# Designing a minibinder against a bacterial DUF1579 domain-containing protein

Target sequence: MIQLFAVADDVPTGPTDDGRHDFDQLIGRWAVAHRRLRRRLAGDDTWDEFNGGCELKPLIGGLGNVDDNILELPEGAYRAAAIRLFDPVKRRWSIWWIDGRVLAFDAPVHGRFEDSVGTFIGDDTFEGRPIQVRFTWSDITADSARWQQAFSEDGGKNWELNWDMRFSRVG

Starting binder sequence: SDDELDEVEMDRFARRLLARYAGWEPDDGDPEYVEALDRLVETARWARPEFRAARAGGPDAMEAFALKIARDMRHVLFDR

Backbone model:
């Protein structure tokens, strides 16, 4: 029994992309329009609106990326970052947010893109309460993108949207 | 009881967080201050075993716990 090149015959029809390029269109500089719910998980309908900027760069030859953000609140701007890592074995992304006012990593969210929509979920707390956090990336084109955050207190049965970012490319 | 002592210390801890991170000196006559304080105390109460462990672990452990609570409560501390 001598197998010459069974590998070619045994390789399934696989994707040309396992998801590691999902954020490639987001590389660059962006103006960001923010809408953020003032009081989360409190039945509040008051949204704050403000502008910001984001610059996203690849890391680790594309198996990661980072963005650096300025959030232009009326009382004073602050900075934040997101770091993303792709796991090629699990075929998924992990995302960590860092609020510069605290300068510590939030709990990560994990997920992938399906049908051009990225959904990323993780466990965290909010004001001492166990929650799930969901990030959603959608409407990604060469010149635009949308990101949203929602919280759930009931294991993902109901979600409260609490942050919406609309990206417009500037470079 | 130890629970009553915890409540006094959680109140003190919450006041220190407001002063340190929000620059908000104690003002028990201000309803917004009292509301923020109550939310921070409630959060510490949810994490009572961790609060007790941090207290027993000394200043570095309390600093780590304070950072965790500040991250969890950033909206109360920064987005008044």
């Amino acid at each position: 029994m001598i197998q010459l090149f069974a590998v070619a015959d045994d390789v399934p029809t696989g994707p040309t992309d396992d998801g590691r390029h999902d954020f490639d269109q987001l590389i660059g500089r962006w103006a960001v329009a923010h809408r953020r719910l003032r009081r989360r998980l409190a039945g509040d309908d008051t949204w704050d609106e403000f502008n910001g900027g984001c610059e996203l760069k690849p890391l680790i030859g594309g198996l990661g990326n980072v963005d650096d953000n300025i959030l232009e609140l009326p009382e004073g701007a602050y900075r934040a970052a997101a770091i993303r890592l792709f796991d090629p074995v699990k075929r998924r992304w992990s995302i960590w947010w860092i609020d510069g006012r605290v300068l510590a990593f939030d709990a990560p969210v994990h997920g992938r893109f399906e049908d051009s929509v990225g959904t990323f979920i993780g466990d965290d707390t909010f004001e001492g309460r166990p929650i799930q956090v969901r990030f959603t990336w959608s409407d990604i084109t060469a010149d635009s993108a949308r990101w949203q955050q929602a919280f759930s207190e009931d294991g993902g049965k109901n979600w409260e949207l609490n942050w919406d970012m609309r990206f417009s490319r500037v470079g | 009881s130890d629970d009553e002592l915890d409540e006094v210390e959680m109140d003190r801890f919450a006041r220190r967080l407001l002063a340190r991170y929000a620059g908000w000196e104690p003002d028990d006559g201000d309803p917004e201050y009292v509301e923020a304080l109550d939310r921070l105390v409630e959060t510490a109460r949810w994490a009572r075993p961790e609060f007790r462990a941090a207290r027993a672990g000394g200043p570095d452990a309390m600093e780590a716990f304070a950072l965790k609570i500040a991250r969890d409560m950033r909206h109360v501390l920064f987005d008044r």

The target is a bacterial DUF1579 domain-containing protein, possibly a single domain of it, and the binder is an 80-residue helical miniprotein. Binder helices 2 and 3 lie against a surface of strands and loops. This site includes the target stretch from D124 to R129, which turns at E127 and G128, along with the acidic D99 and D106, the basic R36, R39 and R101, and the nonpolar V102.

All structures here are computer models, and every effect on binding is predicted from them rather than measured. Each round makes one substitution in the baseline, the best binder design so far, and the substitution is carried forward only if it ranks better.

1. V76I, in helix 3, is predicted to strengthen binding and enters the baseline. The valine only grazes target E127, and the isoleucine has no persistent contact with the target, so the contacts do not explain the gain.

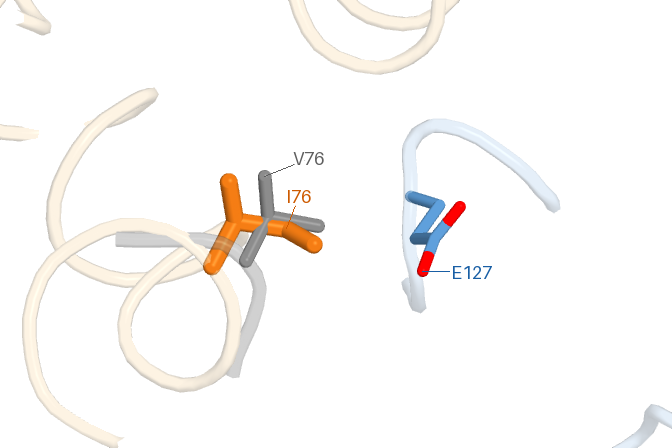
V76I near target E127, with the old side chain in gray, the new one in orange and the target in blue. The close-ups each come from a single predicted structure, whose polar contacts are dashed; the text counts only contacts that most of the models share.

2. With R39L, in helix 2, computed binding goes down sharply. Binder R39 forms a salt bridge with target E127 while lying near the like charge of the target's own R39. Leucine holds on to neither residue, and the bridge from binder E35 to target R39 also disappears. Losing these ion pairs probably outweighs any relief from repulsion.

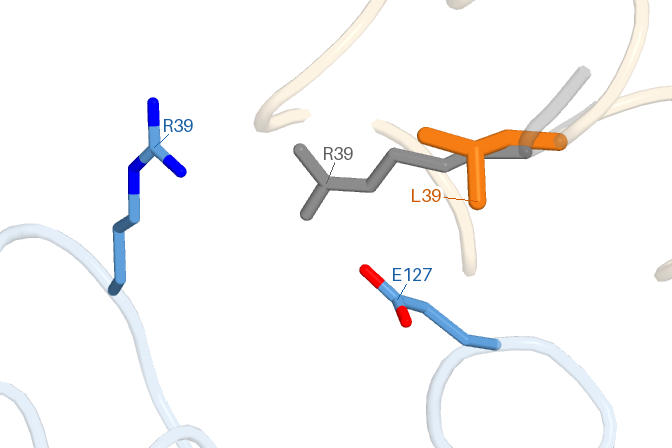
R39L in the binder, with target R39 and E127.

3. T43I, one turn along helix 2, ranks worse. Threonine rests against target E127, whereas isoleucine only brushes E127 and G128. Binder D72 gains packing and a backbone hydrogen bond with E127, but binder E35 loses its bridge to target R39, and binder W46 leaves target R129. The larger side chain may shift how the helix sits.

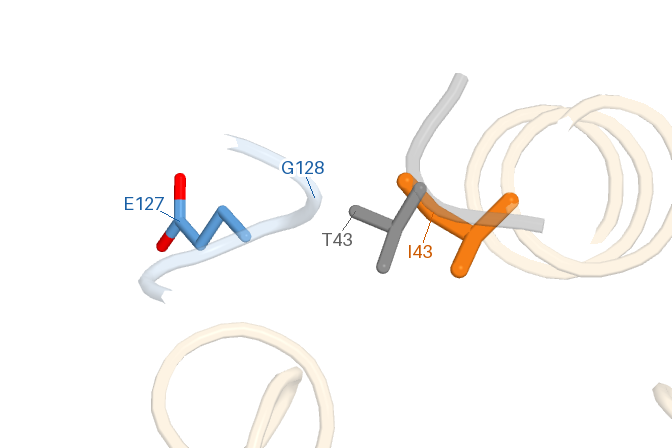
T43I beside target E127 and G128.

4. R74K, in helix 3, is predicted to weaken binding. Like arginine, lysine lies against target D99 and forms salt bridges with D99 and D106. The contacts therefore offer no clear explanation, although arginine's broad guanidinium group may span the carboxylates with better geometry.

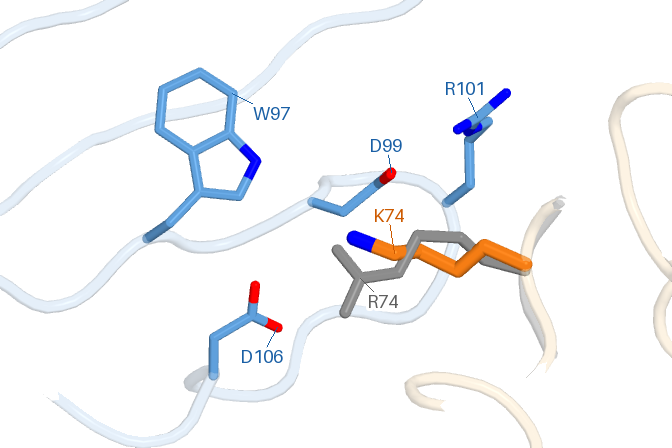
R74K among target W97, D99, R101 and D106.

5. The R39I variant ranks far worse. It cannot be placed reliably on the target, so its contacts are unknown. Like leucine, isoleucine lacks the charge that pairs with target E127, which suggests a shared cause.

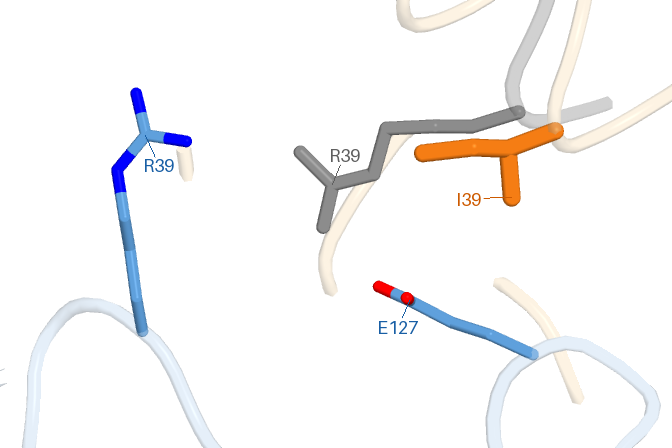
R39I in the binder, with target R39 and E127.

6. T43Q is predicted to diminish binding greatly. Threonine fits against target E127, but the glutamine variant yields no trustworthy model of the complex. Since both a nonpolar and a polar replacement lose ground, threonine's compact size may be what suits this spot beside the target's turn.

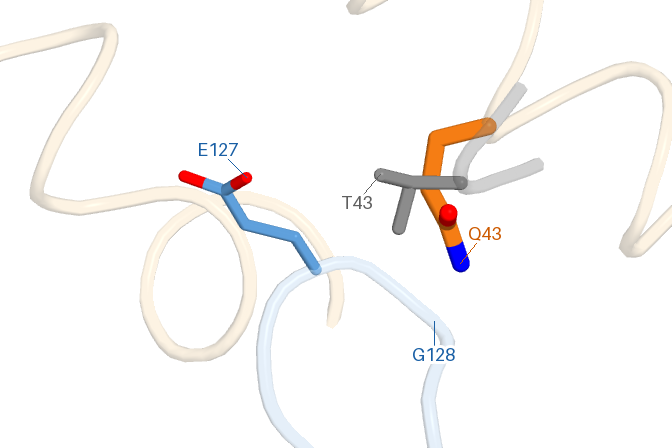
T43Q with target E127 and G128.

7. D72Y, in helix 3, sends computed binding steeply down. The aspartate nestles against target T125 and F126 and hydrogen-bonds to T125 and the backbone of E127 and G128. The tyrosine variant has no dependable placement. A small carboxylate is well suited to accepting hydrogen bonds from a turn, and a bulky ring probably cannot take its place.

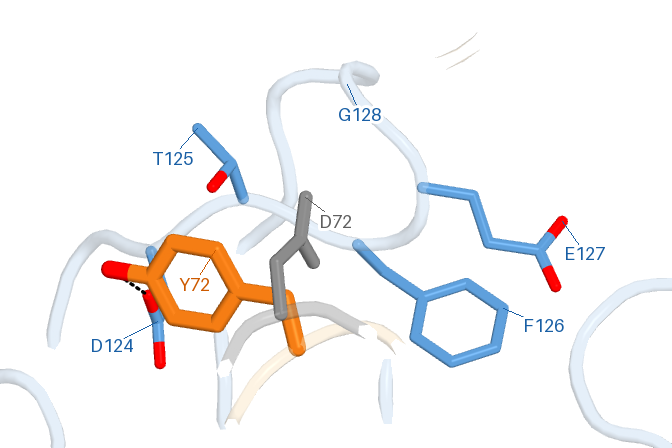
D72Y with the target stretch from D124 to G128.

8. With R71E, also in helix 3, the design is predicted to bind much worse. Arginine forms salt bridges with target D106 and D124. Glutamate touches target V102 and hydrogen-bonds to the D106 backbone, but it gives up the bridges and brings negative charge close to D106. Exchanging attraction for repulsion is a likely source of the loss.

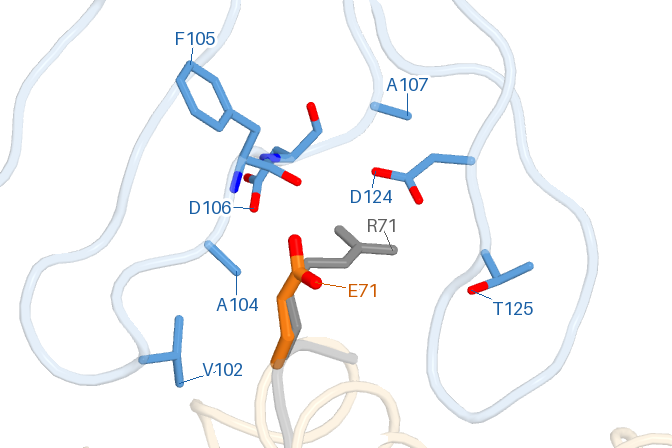
R71E amid target residues including V102, D106 and D124.

9. R80W, at the binder's C-terminus, ranks worse. Arginine makes glancing contact with target E75, while tryptophan finds no lasting partner. A weak electrostatic attraction may be lost, though so marginal a contact explains little.

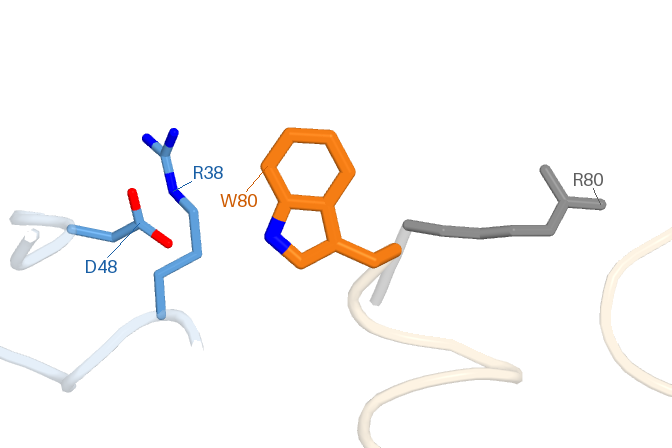
R80W with target R38 and D48.

10. R71Y is predicted to weaken binding severely, and its position on the target is left uncertain. Tyrosine cannot reproduce arginine's salt bridges to target D106 and D124. Read alongside R71E, this suggests that removing the positive charge is costly even when no negative charge replaces it.

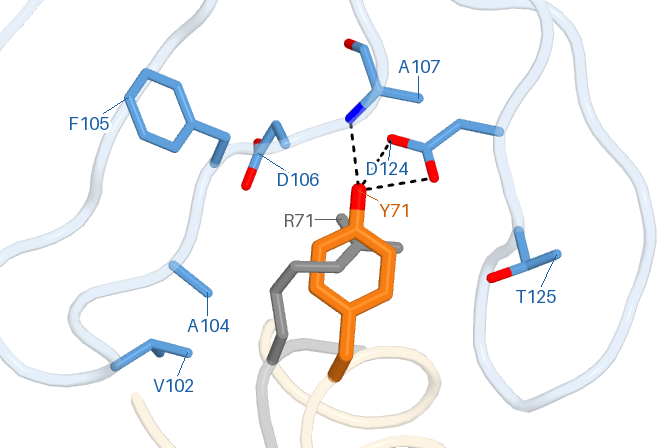
R71Y amid target residues including V102, D106 and D124.

11. W46R, in helix 2, is predicted to boost binding and joins V76I in the baseline. Tryptophan lies across target G128, R129 and P130. Arginine still covers G128 and R129 and adds a hydrogen bond to the backbone of target E127, against which binder D72 now also rests. This closer hold on the turn appears to outweigh the nearby positive charge of R129.

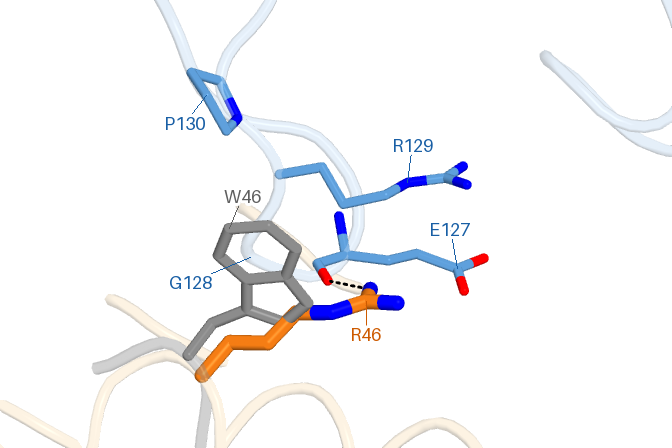
W46R beside target E127, G128, R129 and P130.

12. R46S ranks far below the new baseline. Serine retains neither arginine's hydrogen bond to target E127 nor its packing against G128 and R129. Binder T43 also loses a hydrogen bond that it makes to the E127 backbone in the baseline. Position 46 seems to need reach, which tryptophan and arginine both provide.

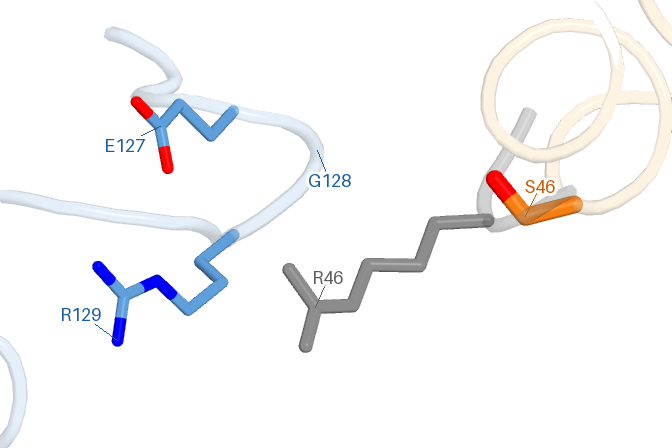
R46S with target E127, G128 and R129.

13. With R39Q, computed binding goes down. Glutamine makes no stable target contact, and the salt bridges to target E127 and from binder E35 to target R39 are lost. So are binder T43's hydrogen bond to E127 and binder R74's packing against target D99. New contacts from binder A70 to target V102 and from binder R71 to the target F105 backbone apparently do not compensate. Polarity alone seems a poor replacement for charge here.

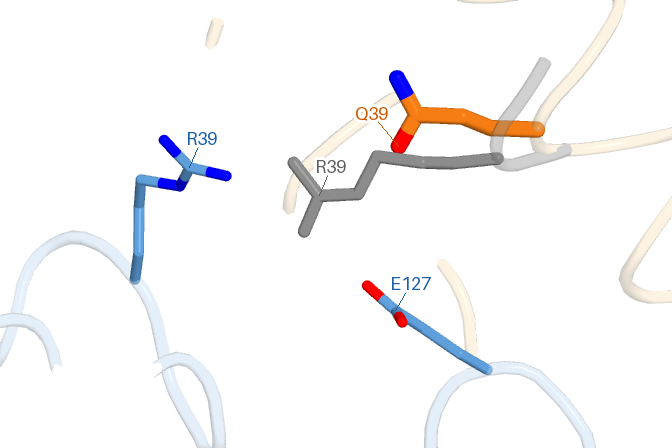
R39Q in the binder, with target R39 and E127.

14. R80K leaves predicted binding about the same, and the baseline keeps its arginine. Lysine settles against target E75, which arginine only skims, with no clear benefit. Given the tryptophan result, either positive side chain may be adequate at the terminus.

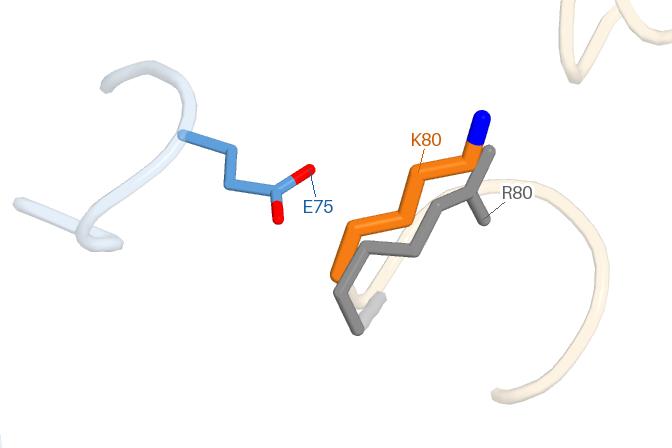
R80K near target E75.

15. The F78R variant, altered in helix 3, is predicted to bind far worse. Phenylalanine lies against target R101 and V102. Arginine still touches R101 and adds backbone hydrogen bonding with it, but it loses V102 and sets two positive charges side by side. Repulsion and lost nonpolar contact probably dominate.

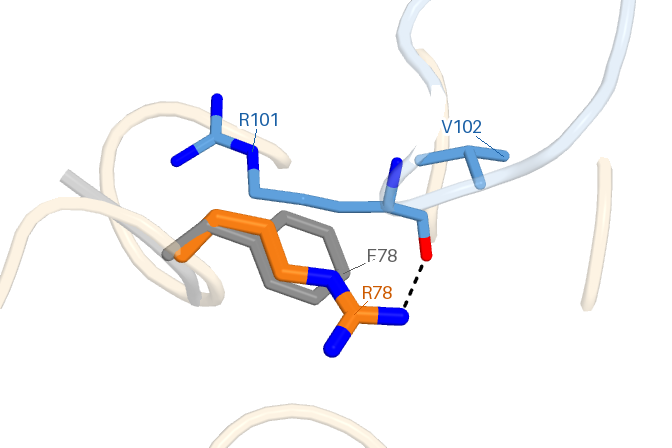
F78R beside target R101 and V102.

16. H75D, in helix 3, is predicted to diminish binding. Histidine sits against target F126 and E127 and hydrogen-bonds to E127. Aspartate scarcely reaches target R40 and F126, and binder R74 loses its packing against target D99. A short, acidic side chain is plausibly a poor partner for an aromatic ring next to a glutamate.

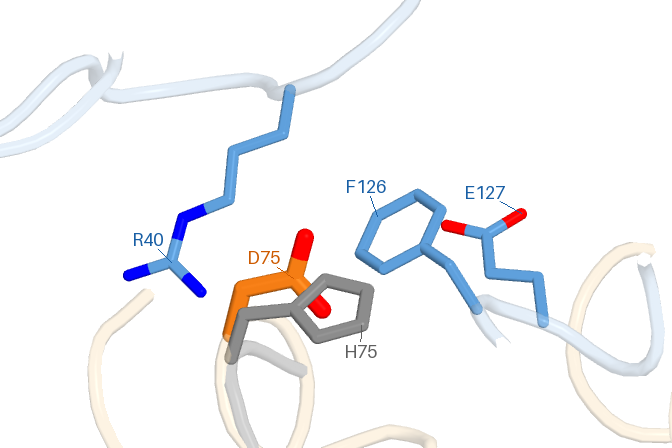
H75D with target R40, F126 and E127.

17. With A70I, in helix 3, computed binding goes up, and the substitution is kept. Alanine hardly reaches target V102, whereas isoleucine makes full contact with it. The larger aliphatic side chain probably buries more of this nonpolar patch.

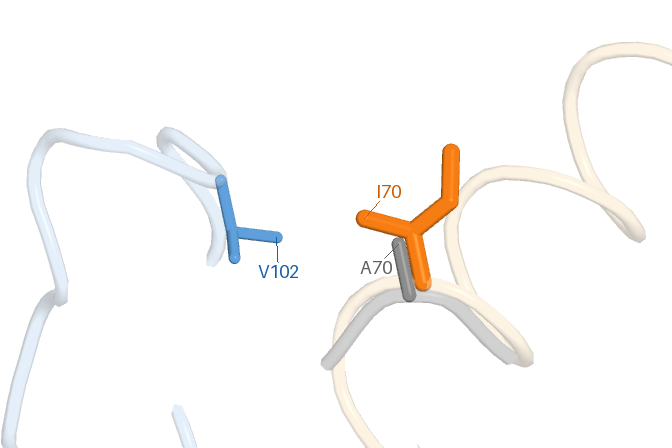
A70I beside target V102.

18. D72I ranks far worse and gives no reliable bound arrangement. The isoleucine side chain cannot make aspartate's hydrogen bonds to target T125 and the backbone of E127 and G128. As with tyrosine, the loss of that network is the likely cause.

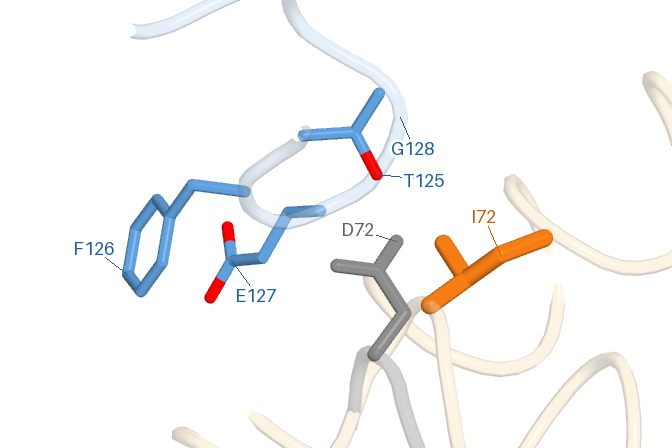
D72I with target T125, F126, E127 and G128.

The best design is the baseline reached in round 17, which carries W46R, A70I and V76I. It ranks far better than the starting design, and its interface is predicted with confidence.

Final binder sequence: SDDELDEVEMDRFARRLLARYAGWEPDDGDPEYVEALDRLVETARRARPEFRAARAGGPDAMEAFALKIIRDMRHILFDR

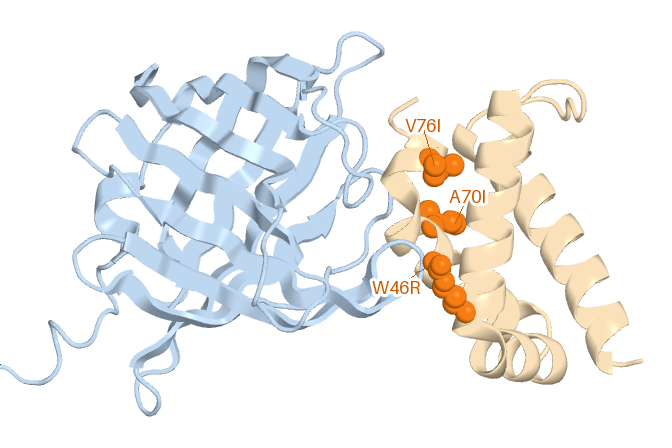
The whole final complex, with the target in pale blue, the binder in pale orange and the side chains that differ from the start as orange spheres.

The predictions favor a binder that grips the target's turn around E127 from several sides. Binder D72 supplies a small hydrogen-bond acceptor, T43 a compact polar side chain, and H75 a ring that both packs and hydrogen-bonds. Binder R46 reaches the backbone of the turn, and binder R39 pairs with the charge of E127.

Around the turn, they favor complementary charges. Binder R71 pairs with target D106 and D124, and binder R74, preferred over lysine, pairs with target D99 and D106. Binder E35 and D79 form modelled salt bridges with target arginines, though neither position is tested directly. Near target V102 and R101, nonpolar side chains are preferred, with isoleucine at binder position 70 and phenylalanine at 78. Isoleucine is also favored at 76, for no reason evident in the contacts.

The binder changes predicted to cost the most are nonpolar residues at 39, loss of the positive charge at 71, replacement of the aspartate at 72, glutamine at 43, a short side chain at 46 and a positive charge at 78. A new hydrogen bond is not expected to help when it comes at the price of a salt bridge or nonpolar contact and also places like charges together at 71 or 78.